# Substitutions in a minibinder against a Streptomyces LuxR family regulator

The target is a LuxR family transcriptional regulator from Streptomyces.

Target sequence: MLGGAVHDPRGIGTLTERERQVLALLGQGLANRVIARRLGIVERTAKAHVASIVEKLGVSSRLEAALMAHLHHELLCPRETVPTDTSPRANGRHLQRGC

Starting binder sequence: SDAEADAGGAATLRDIFVFIDLSYGNLDKISAGDKEENKKIALKLVKQLKKYMKEHDEVMEDDSLSSKQYLKKGMKVRAKLRKLLKKIIALANQ

Predicted complex (target, then binder):
Amino acid sequence: MLGGAVHDPRGIGTLTERERQVLALLGQGLANRVIARRLGIVERTAKAHVASIVEKLGVSSRLEAALMAHLHHELLCPRETVPTDTSPRANGRHLQRGC
Amino acid sequence: SDAEADAGGAATLRDIFVFIDLSYGNLDKISAGDKEENKKIALKLVKQLKKYMKEHDEVMEDDSLSSKQYLKKGMKVRAKLRKLLKKIIALANQ
């Protein structure tokens, strides 16, 4: 299990909402400057979020965190409660807006 | 421009995500299916893969670099990663 942490999304649930937003942008391959610009924060704050994410996810690098976000992008959608209680896609698919 | 350089680097990084995911799967294959020597080779390759990933982090986290420098330095590290990933895949499929 040489890359197991990247395939284990359990740490995503421990992230703050801001950290989830940062992680989603990491999964798009964006640098800290671009992440900061998109979120309206300073670059050093984006960098701090990345460090916290790496620690919380138990991965060994920012690049592994980005890969985890890429592999598990549906877990990063902020709108889990979009009308899924009446979802017409109950046949084993789920469609979340923007995810 | 800086936006164009950032977008070009992002596209390149997303391409390498597929290679890294495949590399971990192929490293497990190398480690599991053969002799003890292959397990040692796989572990050394994992260490090298993680070392290059950390080198990439150092480039991406260096706030003294311009957008063009991010792209240039990032591309050099990503070329190392791509070459390593191709070696790993080739060894797994021998």

All structures and binding effects are computed, not measured, and may be mistaken.

## 1. Position 53

Tryptophan in place of Met53, in binder helix 2, is predicted to be damaging, so the starting design stays. Both side chains rest against target Leu63 and Glu64. The rigid indole finds no new partner and may be too bulky here.

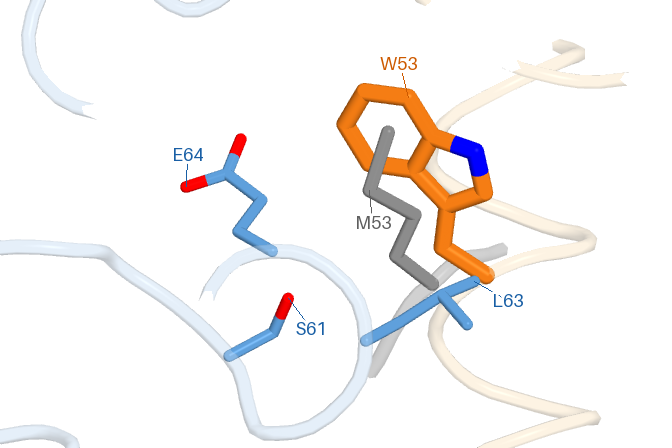
Tryptophan (orange) in place of binder Met53 (gray), with target Ser61, Leu63 and Glu64 (blue). Only one of the repeated predictions is pictured each time, with dashes for its possible hydrogen bonds; a bond that most other predictions lack is treated as absent in the text.

## 2. Position 20

Valine in place of Ile20, in binder helix 1, is predicted to be advantageous and is carried forward. Isoleucine touches target Leu63 and Leu67, whereas valine meets only Leu67. Binder Leu27 also gains contact with target Leu2, so the shorter hydrophobic side chain may let the helix settle differently.

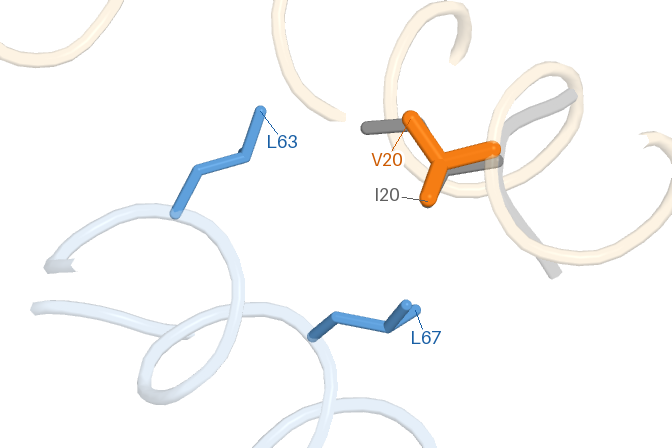
Valine in place of binder Ile20, with target Leu63 and Leu67.

## 3. Position 53

With alanine in place of binder Met53, the candidate is predicted to be strongly advantageous and becomes the best design so far. Alanine keeps the contact with target Leu63 and gives up Glu64, while helix 1 adjusts its packing along target Gln28 to Leu30. Together with the tryptophan result, this suggests relief of crowding.

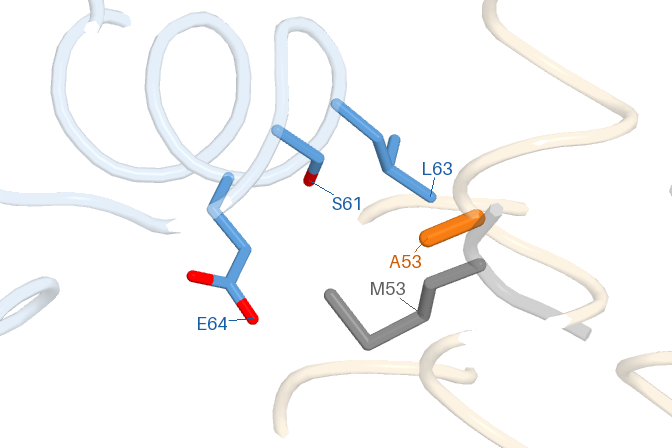
Alanine in place of binder Met53, near target Ser61, Leu63 and Glu64.

## 4. Position 14

Asparagine in place of Arg14, in binder helix 1, is predicted to be damaging and is dropped. Arginine lies against target Gln28 and hydrogen-bonds to its backbone. Asparagine, apparently too short to do either, only grazes target His70.

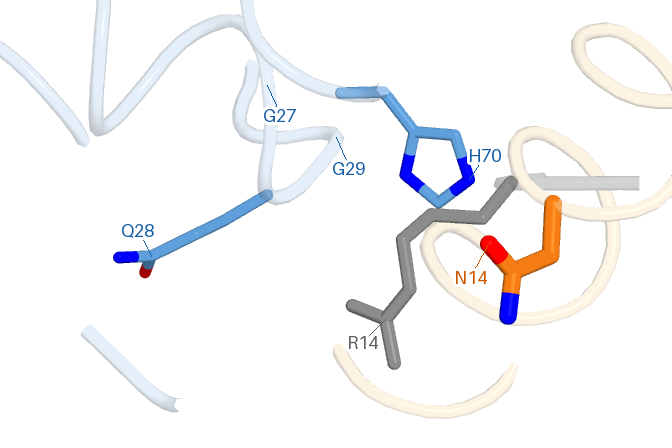
Asparagine in place of binder Arg14, with target Gln28, Gly29 and His70.

## 5. Position 24

A strongly damaging effect is predicted for phenylalanine in place of Tyr24, in binder helix 1, so tyrosine stays. Tyrosine covers target Leu2 and Gly3 and hydrogen-bonds to Glu64. Phenylalanine touches target Gly3, Val6, Glu64 and Leu67, but this packing seems not to compensate for losing the hydroxyl's bond to the carboxylate.

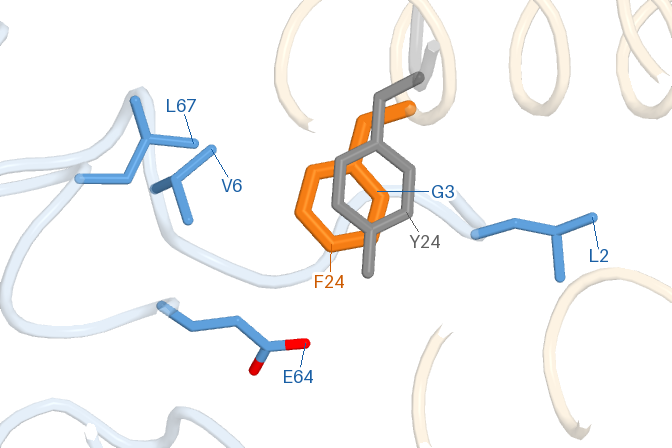
Phenylalanine in place of binder Tyr24, among target Leu2, Gly3, Val6, Glu64 and Leu67.

## 6. Position 6

Glutamate in place of Asp6, in binder helix 1, is predicted to be tolerated, with essentially no change, and is not adopted. Either acid touches target Val34 and forms a salt bridge with Arg37, which probably explains why the extra length matters little.

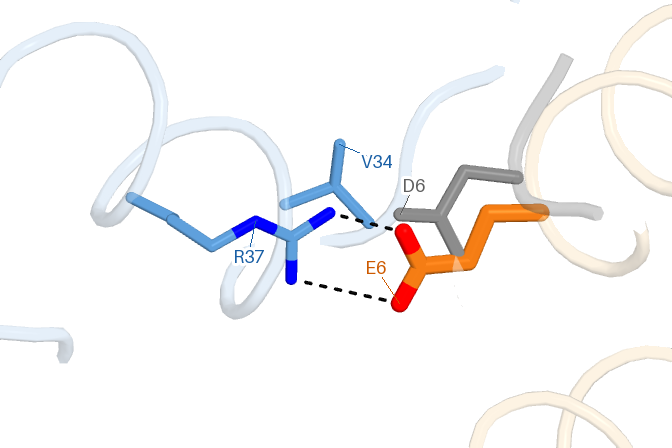
Glutamate in place of binder Asp6, beside target Val34 and Arg37.

## 7. Position 20

Tyrosine in place of binder Val20 is predicted to be strongly damaging, and valine remains. The ring reaches target Leu63 as well as Leu67, but binder Asp6 loses target Val34 and Arg37. Since valine also outperforms isoleucine, bulk here plausibly displaces helix 1.

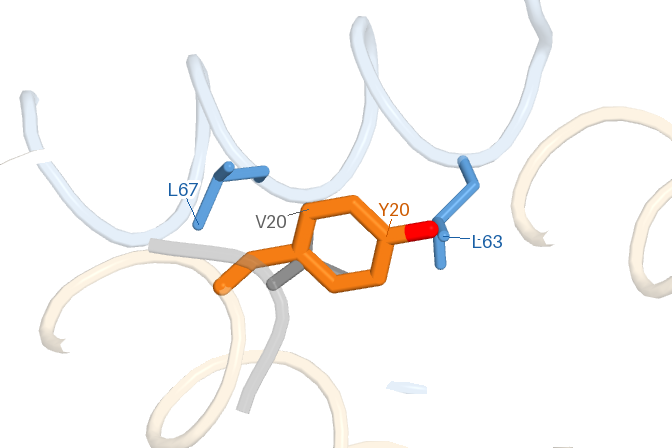
Tyrosine in place of binder Val20, with target Leu63 and Leu67.

## 8. Positions 14, 53, 60 and 61

This candidate has methionine in place of binder Arg14 and, in helix 2, arginine in place of Ala53, leucine in place of Met60 and arginine in place of Glu61. The combination is predicted to be strongly damaging and is discarded.

Beforehand, binder Arg14 bonds to the backbone of target Gln28, Ala53 touches target Leu63, Met60 lies against target Leu30, Ala31 and Arg62, and Glu61 forms a salt bridge with that arginine. The candidate cannot be placed reliably on the target, so its contacts are unknown. Added positive charge near target Arg62 could be repulsive, but no single substitution can be blamed.

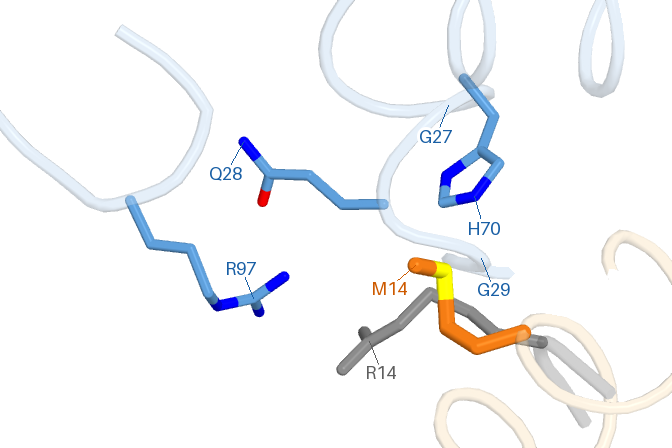
Methionine in place of binder Arg14, with target Gln28, Gly29, His70 and Arg97.

## 9. Position 14

Tyrosine in place of binder Arg14 is predicted to be damaging and is not kept. The ring leans on target His70, but the hydrogen bond to the Gln28 backbone disappears. As with asparagine, the likely cost is losing arginine's long reach to that carbonyl.

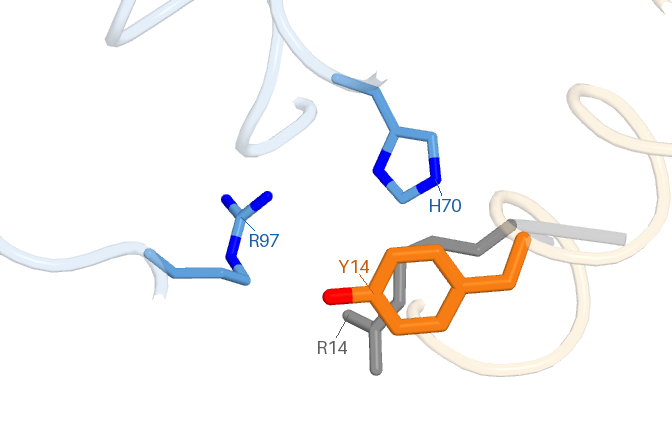
Tyrosine in place of binder Arg14, with the old binder overlaid on the new pose and target His70 and Arg97 shown.

## 10. Positions 6, 53, 56 and 70

The binder receives glutamate in place of Asp6, methionine in place of Ala53, phenylalanine in place of His56 in helix 2, and methionine in place of Tyr70 in helix 3. Together they are predicted to be damaging, and the best design so far stands.

Positions 6 and 56 keep their partners, and Met53 adds target Glu64. Met70 still touches target Ala31 but lacks tyrosine's hydrogen bond to the Gly29 backbone. Binder Arg14 also loses its bond to target Gln28. These polar losses may contribute, although the substitutions cannot be judged separately.

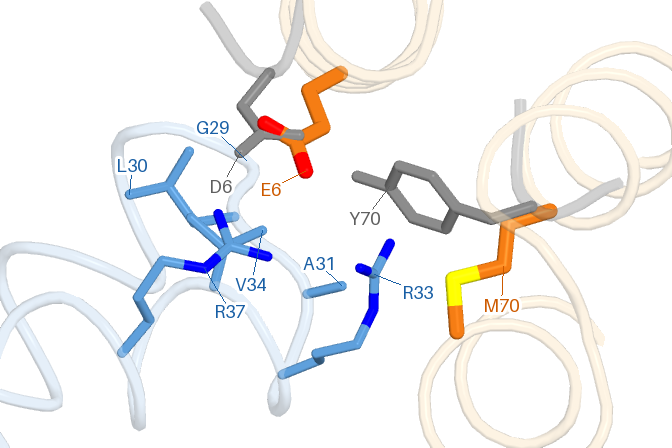
Glutamate in place of binder Asp6 and methionine in place of Tyr70, with target Gly29, Ala31, Val34 and Arg37.

## 11. Position 57

Threonine in place of Asp57, in binder helix 2, is predicted to be damaging, so aspartate stays. Both touch target Arg62 and hydrogen-bond to the backbone of Arg62 and Leu63, leaving the result unexplained by local contacts. The missing charge may matter, as may the loss of binder Asp6's salt bridge with target Arg37.

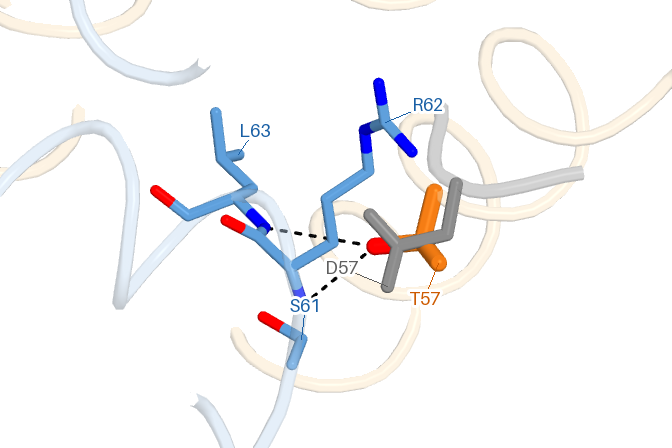
Threonine in place of binder Asp57, beside target Ser61, Arg62 and Leu63.

## 12. Position 21

The prediction for tyrosine in place of Asp21, in binder helix 1, is damaging, and the candidate is set aside. Aspartate contacts target Leu67 and Leu71, while tyrosine retains only Leu71. The larger ring apparently fits less well despite these hydrophobic neighbors.

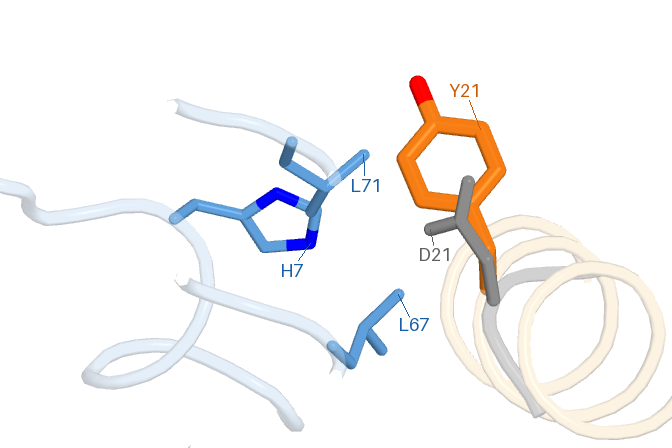
Tyrosine in place of binder Asp21, with target His7, Leu67 and Leu71.

## 13. Position 57

Asparagine in place of binder Asp57 is predicted to be strongly damaging and is rejected. It still touches target Arg62 but forfeits the hydrogen bonds to the Arg62 and Leu63 backbone. These residues begin a target helix, where exposed NH groups suit a carboxylate, which could explain why both neutral replacements fall short.

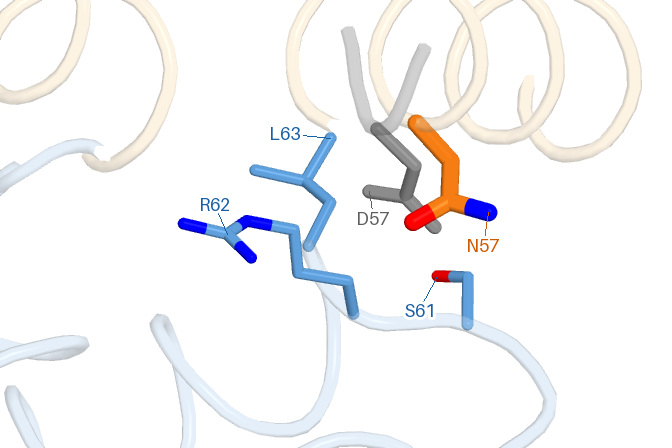
Asparagine in place of binder Asp57, beside target Ser61, Arg62 and Leu63.

## 14. Positions 6, 13, 31 and 53

Binder helix 1 takes glutamate in place of Asp6, asparagine in place of Leu13 and leucine in place of Ser31, while helix 2 takes methionine in place of Ala53. The set is predicted to be advantageous and gives the best design so far.

Whereas Leu13 has no stable partner, Asn13 touches target Gly29 and hydrogen-bonds to its backbone. Glu6 preserves the salt bridge with target Arg37, and Leu31, like serine, only brushes target Leu2. Met53 contacts target Leu63 without Glu64, as alanine does, which may make its return acceptable. The new hydrogen bond could help, but no candidate isolates it.

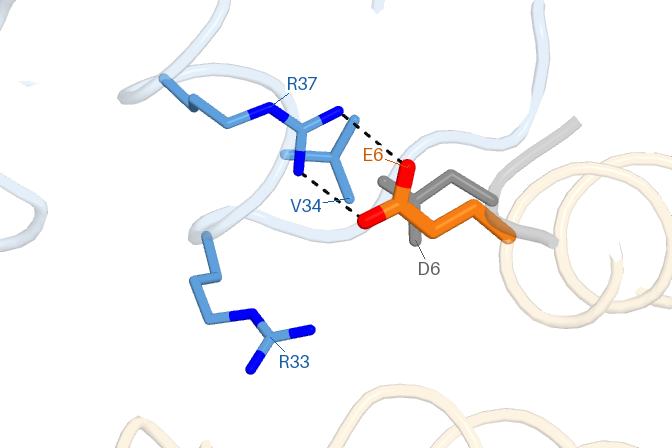
Glutamate in place of binder Asp6, near target Arg33, Val34 and Arg37.

## 15. Position 17

Tyrosine in place of Phe17, in binder helix 1, is predicted to be tolerated but neutral, so phenylalanine is retained. Both rings sit against target Gly27, Gly29, Ala66, Leu67 and His70. Tyrosine adds target Leu63 and a hydrogen bond to the Leu26 backbone, while binder Ser67 loses its bond to target Arg33. These changes may offset one another.

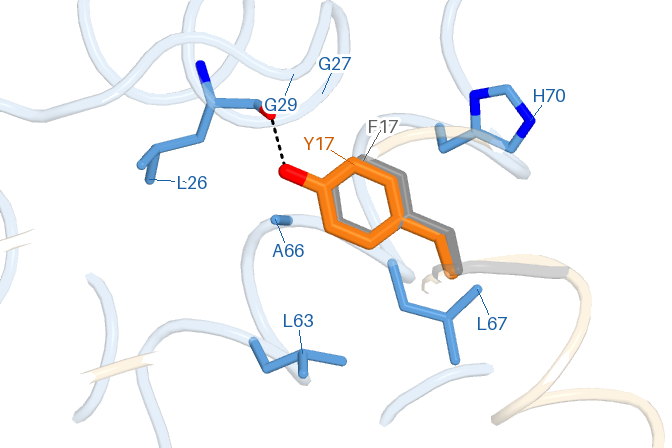
Tyrosine in place of binder Phe17, among target Leu26, Gly27, Gly29, Leu63, Ala66, Leu67 and His70.

## 16. Positions 6, 28, 31 and 70

This candidate has tyrosine in place of Glu6, tryptophan in place of Asp28 and phenylalanine in place of Leu31 in binder helix 1, plus arginine in place of Tyr70 in helix 3. It is predicted to be strongly damaging and is not carried forward.

Tyr6 lacks the salt bridge to target Arg37 and scarcely reaches Val34. Trp28 keeps target Met1 but loses the bond to the Leu2 backbone, and Phe31 also meets Met1. Arg70 leaves target Ala31 without finding a lasting partner. Trading polar anchors for bulk probably hurts, though the individual effects are unresolved.

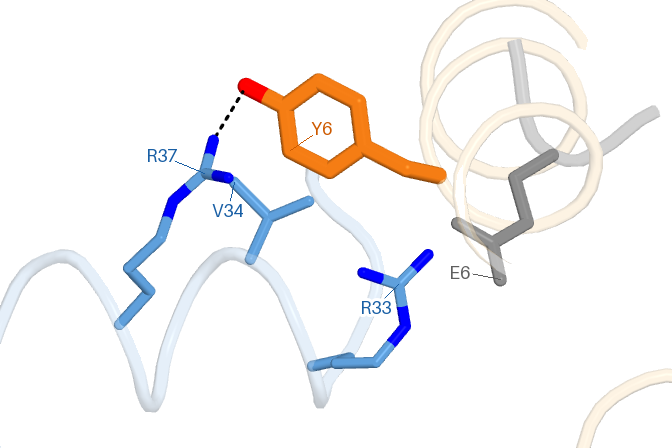
Tyrosine in place of binder Glu6, with the old binder overlaid on the new pose and target Arg33, Val34 and Arg37 shown.

## Final design and target preferences

Candidate 14 is best overall and is predicted to be strongly advantageous relative to the start, from which it differs by Glu6, Asn13, Val20 and Leu31.

Final binder sequence: SDAEAEAGGAATNRDIFVFVDLSYGNLDKILAGDKEENKKIALKLVKQLKKYMKEHDEVMEDDSLSSKQYLKKGMKVRAKLRKLLKKIIALANQ

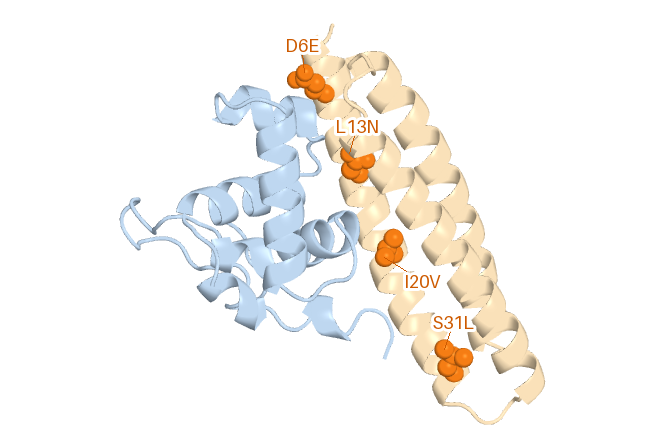
The final complex, with the target pale blue, the binder pale orange and side chains that differ from the start as orange spheres.

The predictions favor closely fitted hydrophobic packing around target Leu63 and Leu67. On the binder, this means phenylalanine or tyrosine at 17 and a compact valine at 20. At 53, alanine is favored as a single substitution, although methionine is accommodated in the final combination.

Around this patch, they favor specific polar side chains on the binder: Tyr24 for target Glu64, Asp57 for the target backbone at Arg62 and Leu63, and Arg14 for the target backbone at Gln28. Either acid at binder position 6 pairs with target Arg37. Support for binder Asn13, Asp28, Met60, Glu61 and Tyr70 comes only from modelled contacts and combined substitutions.

The predictions disfavor large aromatic residues at binder positions 14, 20, 21 and 53, and a short side chain at 14. They weigh heavily against phenylalanine at 24 and asparagine at 57, which preserve shape but sacrifice hydrogen bonds.